Designing a minibinder for an EfeO-type cupredoxin-like domain

The surface this binder covers is a patch of loops and a short helical stretch, with exposed leucine, methionine and phenylalanine side chains among polar groups. It belongs to an EfeO-type cupredoxin-like domain-containing protein from Novosphingobium sp. Leaf2. The binder is a helical protein of 68 residues.

Target sequence: MLAMVPAVAAAQPANAQSVTRIDVELSSFKIMPETITLDHGKSYVLHIANTSTSGHNFVAKGFFAASRGVKPPLSSDGKIELGGGESVDIKLIAPAPGRYDVHCSHLMHSTFGMKGTIIVR

Starting binder: MSIVQLLYHEAIDEGLTLTQFRKELQETVDFLESKGLYPEVAKIFKSILKKVRTPEQYEAALEIARQQ

Co-folded model of the target and the binder:
Amino acid sequence: MLAMVPAVAAAQPANAQSVTRIDVELSSFKIMPETITLDHGKSYVLHIANTSTSGHNFVAKGFFAASRGVKPPLSSDGKIELGGGESVDIKLIAPAPGRYDVHCSHLMHSTFGMKGTIIVR
Amino acid sequence: MSIVQLLYHEAIDEGLTLTQFRKELQETVDFLESKGLYPEVAKIFKSILKKVRTPEQYEAALEIARQQ
Repeated sequence: MLAMVPAVAAAQPANAQSVTRIDVELSSFKIMPETITLDHGKSYVLHIANTSTSGHNFVAKGFFAASRGVKPPLSSDGKIELGGGESVDIKLIAPAPGRYDVHCSHLMHSTFGMKGTIIVR
Repeated sequence: MSIVQLLYHEAIDEGLTLTQFRKELQETVDFLESKGLYPEVAKIFKSILKKVRTPEQYEAALEIARQQ
């Protein structure tokens, strides 16, 4: 088993949307990949899936606030809540270069390791 | 910071009600026990579930954590 290899594996042929898909897995107590690398100003679809049987969320308030064109609109608390087995697609344009923290805010999950980073180049 | 301080600081940061706190803490304990992870932490969390049952007890615990 290899970790998800390339931050840039998403380089793909042009199509009508020219959108790169990034797969994110939520499980207890992990966000995989732990580091997501995006290129500033490019369009992405984040496919976020909870592969466990427990509820988890994806919290990246700074990242989403700085991103452009976020679809669908996020809830007012800035959390993407997913029940066991649920998934969601979030479209966005990657924000300014920088490091953006990600975590699950369910009680103690991040303390036990359910956190990650989005690096925008 | 101790594991108990971390627990209450997270509860404060997330603005959890007593009901939410107890529900999520129980879920965490159940998972830890099902996987055999952090057994001493699980024991501490179970003690908290037994002792923190009323709004008054919860608010007292949060206030202590705020001072730390």

All structures and outcomes here come from a model's predictions, and none from experiment. Each step edits the working design, the best so far, and is compared with it. Edits are always to the binder.

What does Glu10Tyr do? Glu10, in the binder's first helix, lies against the target's Met108 and hydrogen-bonds to its backbone and to Thr111.

Prediction: Binding is much weaker, and the edit is dropped. The model finds no reliable placement for the binder. A bulky ring probably cannot reproduce the carboxylate's hydrogen bonds.

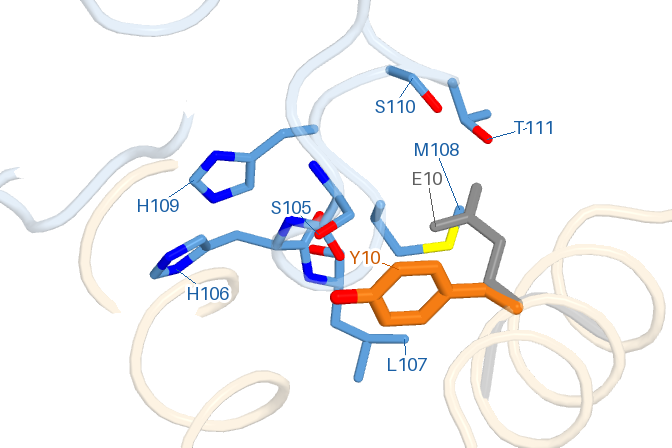
Glu10Tyr is overlaid on the earlier pose near Met108 and Thr111, with the old side chain gray, the new one orange and target residues blue. Each close-up shows one of several predicted models, with close polar atoms joined by dashes; the text counts only contacts that most of the models share.

How do Glu10Ile and Glu14Ala fare together? Glu10 bonds to the target's Met108 and Thr111, while Glu14, a turn further along, forms a salt bridge with its Lys79.

Prediction: The pair brings a large predicted loss and is discarded. No trustworthy pose emerges. Neither replacement can hydrogen-bond through its side chain, though their separate costs are unknown here.

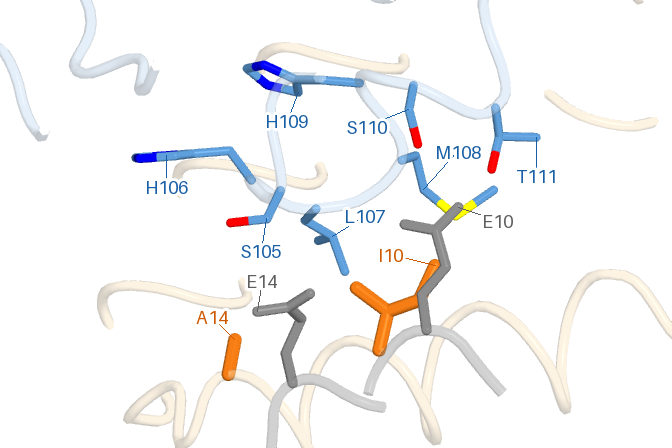
Glu10Ile and Glu14Ala are shown with the target's Ser105 to Thr111.

What follows from Thr28Val? Thr28, in the second helix, hydrogen-bonds to the backbone of the target's Leu107.

Prediction: Predicted affinity increases, and Val28 joins the working design. It only grazes the target's Leu107, His109 and Phe112, and the binder's Leu32 loses contact with Phe29. These contacts do not explain the gain, although a methyl may suit the greasy surroundings better than a hydroxyl.

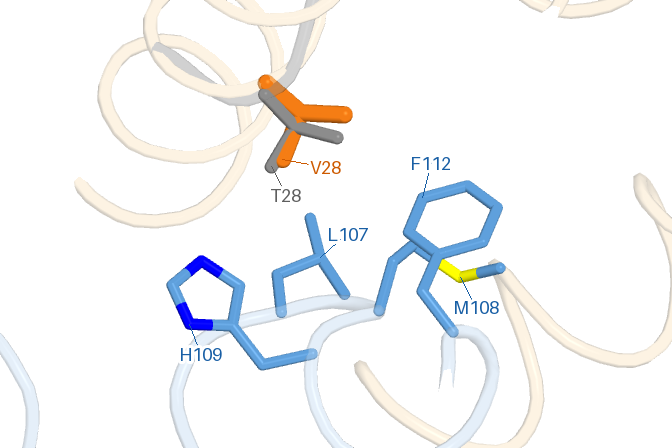
Thr28Val is shown near the target's Leu107, His109 and Phe112.

What about Glu14Ala alone? Glu14 pairs its negative charge with the target's Lys79.

Prediction: The edit is predicted to be harmful, so Glu14 stays. Alanine makes no lasting contact with the target, which suggests that the salt bridge contributes.

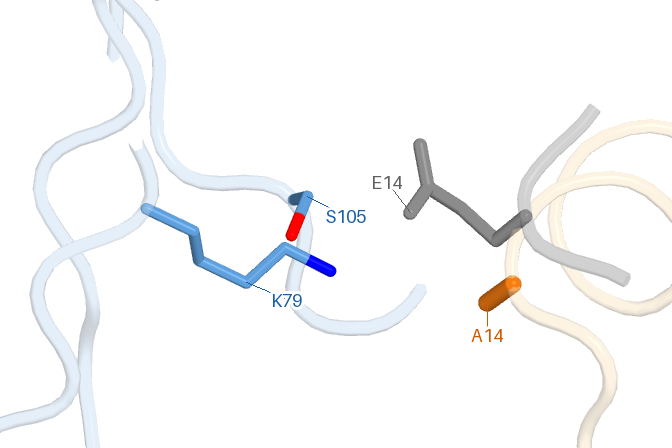
Glu14Ala is shown with the target's Lys79 and Ser105.

How does the design respond to Glu10Ser with Leu25Asn? Glu10 bonds to the target's Met108 and Thr111, and Leu25, in the second helix, brushes its Leu107.

Prediction: Predicted binding is far weaker, and neither edit is kept. The binder's position becomes uncertain. Serine may be too short to reach glutamate's partners, and asparagine may disturb hydrophobic packing between the helices.

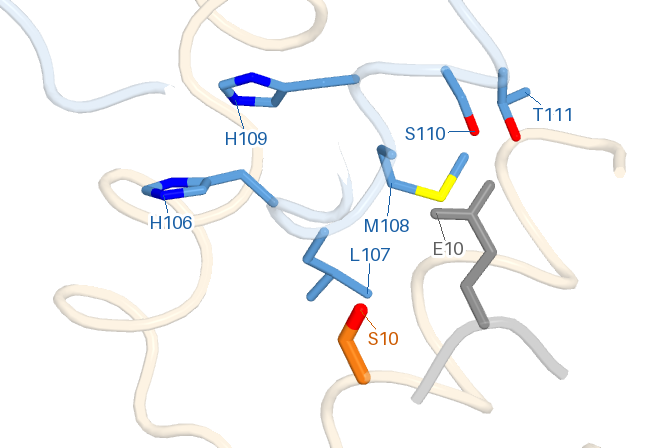
Glu10Ser is overlaid on the earlier pose near the target's Met108 and Thr111.

What comes of Ala11Gly and Phe45Ser? Ala11, in the first helix, lightly touches the target's Leu107. Phe45, in the third, rests on its Met108 and Phe112.

Prediction: Affinity is predicted to decrease sharply, and the pair is set aside. Gly11 still skims Leu107, but Ser45 has no stable contact. The binder's Ile3 leaves Met108, while its Leu25 settles against Leu107. Removing the ring probably leaves a hollow, and glycine may also loosen its helix.

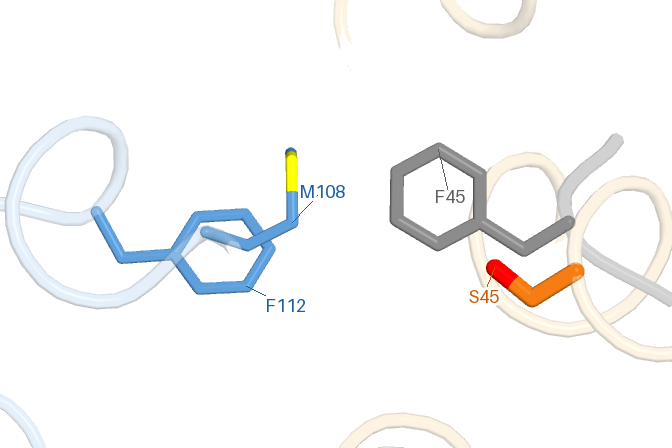
Phe45Ser is shown beside the target's Met108 and Phe112.

What is the effect of Glu24Leu? Glu24, in the second helix, lies against the target's Leu107 and hydrogen-bonds to its backbone.

Prediction: This is a large predicted loss, so Glu24 remains. Leucine keeps the packing on Leu107 but not the hydrogen bond, probably leaving a backbone group covered and without a partner.

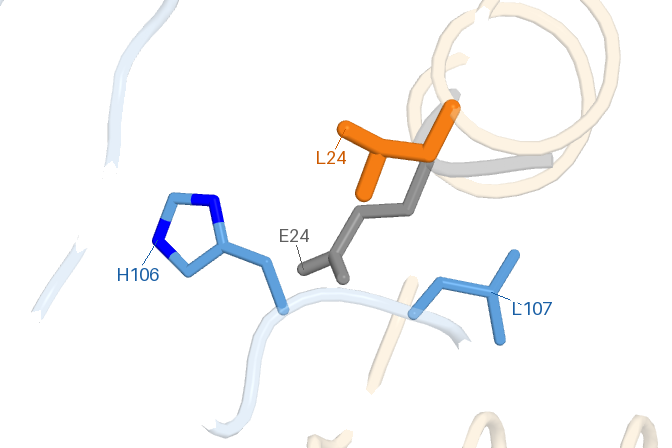
Glu24Leu is shown with the target's His106 and Leu107.

And Glu24Tyr? It replaces the same glutamate, which meets the target's Leu107 through both packing and a backbone hydrogen bond.

Prediction: Modelled binding is again much weaker, and the edit is dropped. Tyrosine leans on Leu107, but its hydroxyl does not take over the bond. A polar group apparently has to sit in the right place.

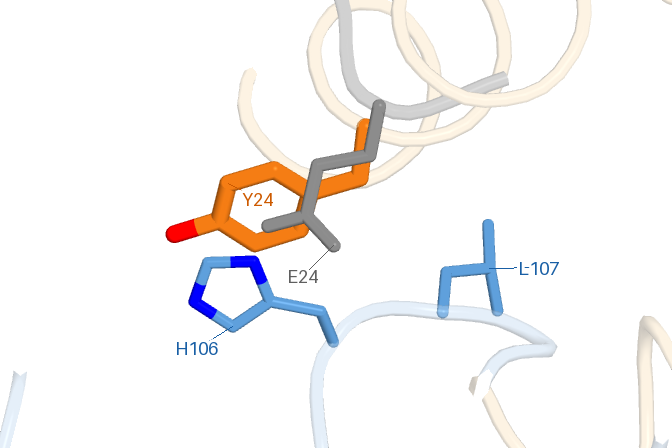
Glu24Tyr is shown with the target's His106 and Leu107.

What happens with Phe45Asn? The ring of Phe45 lies across the target's Met108 and Phe112.

Prediction: Predicted affinity decreases, and Phe45 is retained. Asparagine only just reaches Met108. The binder's Ile3 and Glu10 stop packing on that methionine, although Glu24 picks up the target's His106. As with serine, a smaller polar side chain seems a poor match for this oily surface.

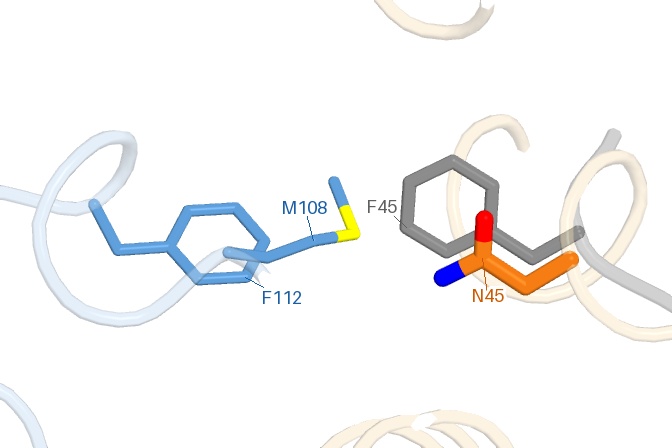
Phe45Asn is shown beside the target's Met108 and Phe112.

How do Glu24Ala and Leu25Phe do as a pair? Glu24 bonds to the backbone of the target's Leu107, which Leu25 touches only lightly.

Prediction: Together they are predicted to be very harmful, and both are discarded. The model cannot settle on a pose. Losing the hydrogen bond would fit the earlier results at position 24, but phenylalanine may also crowd its neighbors.

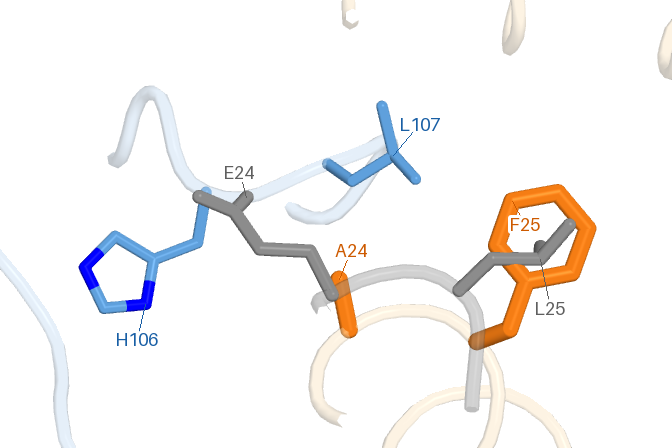
Glu24Ala and Leu25Phe are shown near the target's His106 and Leu107.

What do Leu7Phe and Glu10Asp bring? Leu7, in the first helix, nestles against the target's Leu107 and Met108, and Glu10 bonds to Met108 and Thr111.

Prediction: They bring a steep predicted loss and are not kept. No dependable pose is found. Aspartate keeps the charge but is one carbon shorter, so reach may matter. The larger ring at position 7 could also be responsible.

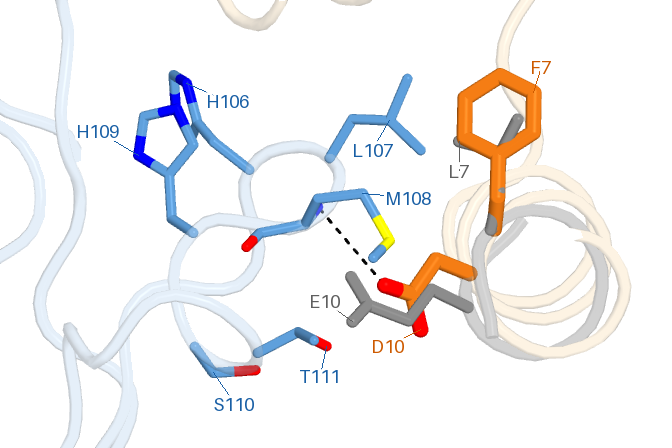
Leu7Phe and Glu10Asp are shown with the target's Leu107, Met108 and Thr111.

What results from Phe21Trp with Phe31Tyr? Both sit in the second helix, Phe21 against the target's Leu107 and Phe31 against its Ser28 and Phe29.

Prediction: Predicted binding is stronger, and both edits enter the working design alongside Val28. Trp21 stays on Leu107, while Tyr31 keeps the old packing and adds a hydrogen bond to the backbone of Ser28. The new bond, the broader tryptophan ring or both could account for the gain.

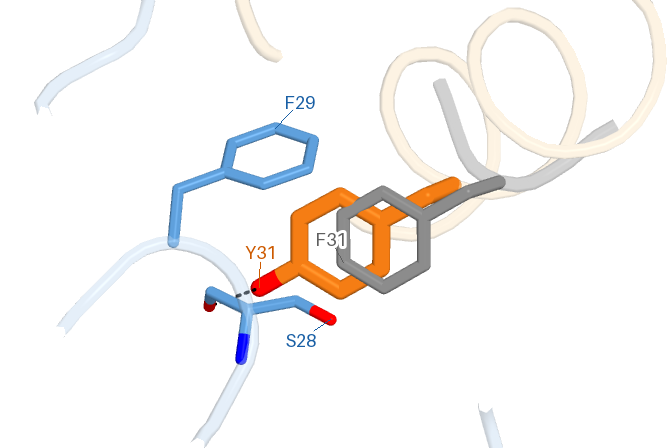
Phe31Tyr is shown with the target's Ser28 and Phe29.

Where do Leu16Phe and Val52Ile lead? Both are in binder loops. Leu16 touches the target's Leu107, and Val52 has no regular contact with the target.

Prediction: The pair is predicted to be harmless but no improvement, so it is left out. Phe16 still meets Leu107, and Ile52 stays clear of the target. The binder's Glu14 now touches Ser105 and its Glu24 packs against and hydrogen-bonds to His106, while Val28 loses its packing on Phe112. These shifts may offset one another.

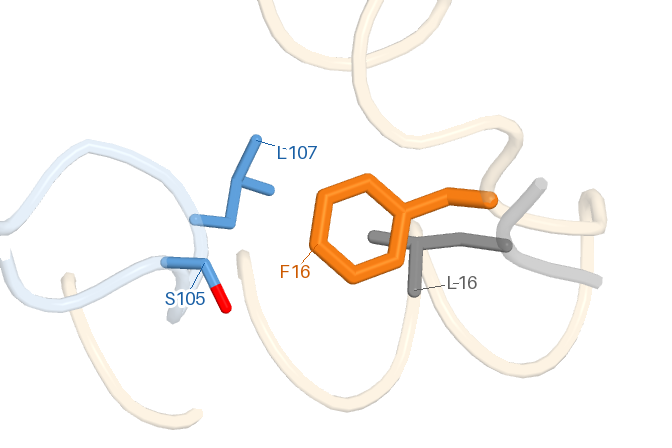
Leu16Phe is shown with the target's Ser105 and Leu107.

How do Leu16Ile and Leu32Tyr compare with the working design? Leu16 rests on the target's Leu107, and Leu32, in the second helix, on its Phe112.

Prediction: Predicted affinity decreases greatly, and both leucines stay. Ile16 holds on to Leu107, Tyr32 touches Phe29 and Phe112, and the binder's Glu14 and Glu24 reach Ser105 and His106. However, the binder's Tyr38 and Phe45 both lose Phe112. The bulkier Tyr32 may displace them, though a cost from Ile16 cannot be excluded.

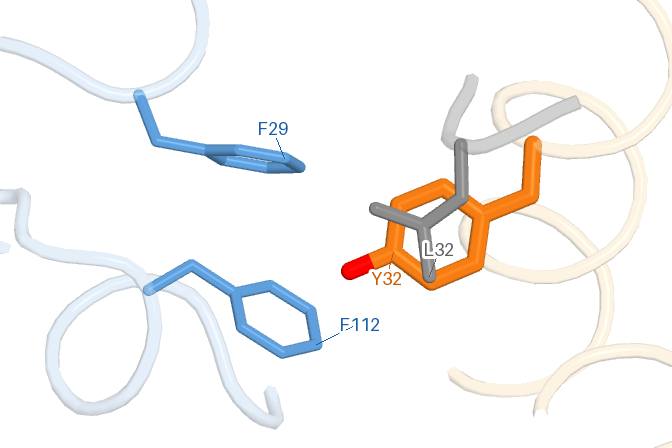
Leu32Tyr is shown with the target's Phe29 and Phe112.

What do Glu10Val and Tyr38Phe change? Glu10 bonds to the target's Met108 and Thr111, and Tyr38, in a binder loop, leans on its Phe112.

Prediction: The result is a large predicted loss, and neither edit is adopted. Phe38 keeps the Phe112 contact, while Val10 touches Leu107 and makes no hydrogen bonds. New packing by the binder's Leu6 on Met108 and Leu25 on Leu107 does not compensate. Given the other results at position 10, valine is the likelier cause.

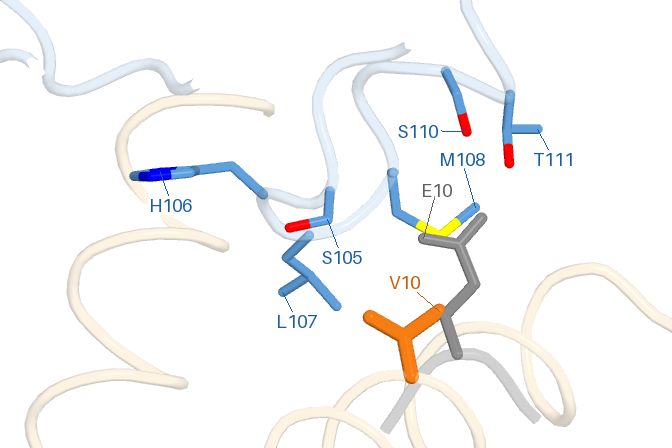
Glu10Val is shown near the target's Leu107, Met108 and Thr111.

What happens with Glu24Gln and Leu32Asn? Glu24 packs against the target's Leu107 and bonds to its backbone, and Leu32 contacts its Phe112.

Prediction: Modelled binding is weaker, so the working design stands. Gln24 preserves the packing and the hydrogen bond, but Asn32 merely skims Phe29 and Phe112, and the binder's Phe45 loses Phe112. A weakened hydrophobic cluster is a plausible cause, though the lost charge at position 24 may also count.

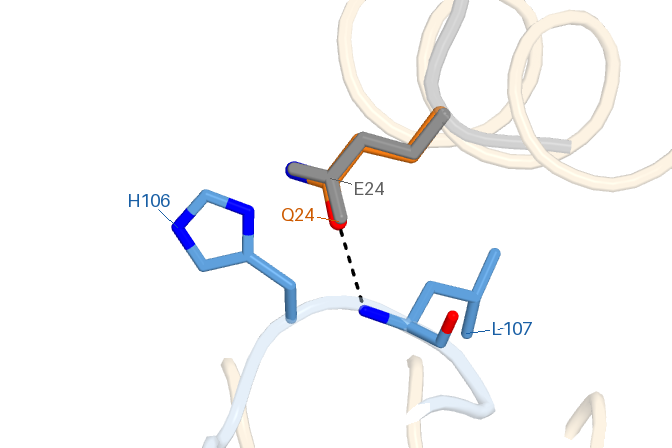
Glu24Gln is shown with the target's His106 and Leu107.

The best design overall carries Phe21Trp, Thr28Val and Phe31Tyr. Its predicted binding is stronger than the starting binder's, and its interface is modelled with confidence.

Final binder: MSIVQLLYHEAIDEGLTLTQWRKELQEVVDYLESKGLYPEVAKIFKSILKKVRTPEQYEAALEIARQQ

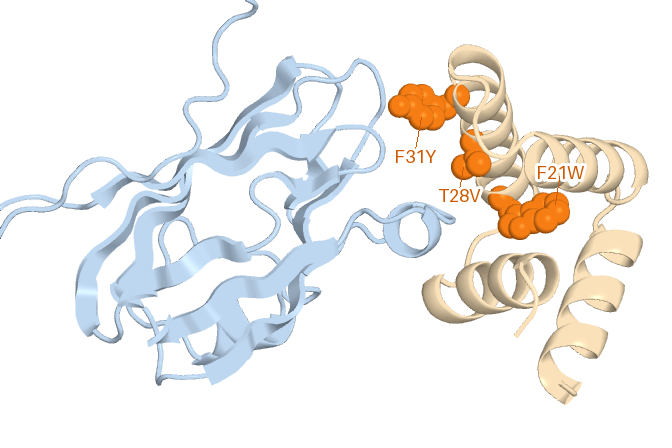
The final complex is shown with the target pale blue, the binder pale orange and the side chains that differ from the start as orange spheres.

What does this target want from a binder? The predictions favor a hydrophobic cover over the target's Leu107, Met108 and Phe112. Binder residues Leu7, Leu16 and Trp21 surround Leu107, while Ile3, Leu7 and Phe45 meet Met108, and Val28, Leu32, Tyr38 and Phe45 enclose Phe112. Position 45 appears to need a large nonpolar side chain, and position 28 does better with valine than threonine. Tyr31, favored together with Trp21, extends the interface to the target's Ser28 and Phe29.

The predictions also favor well-placed glutamates: Glu10 for the Met108 backbone and Thr111, Glu24 for the Leu107 backbone, and Glu14 for Lys79. They argue against trading these polar contacts for extra packing, against small polar residues at position 45 and, less certainly because those edits came in pairs, against shortening Glu10 or putting a bulky or polar side chain at position 32.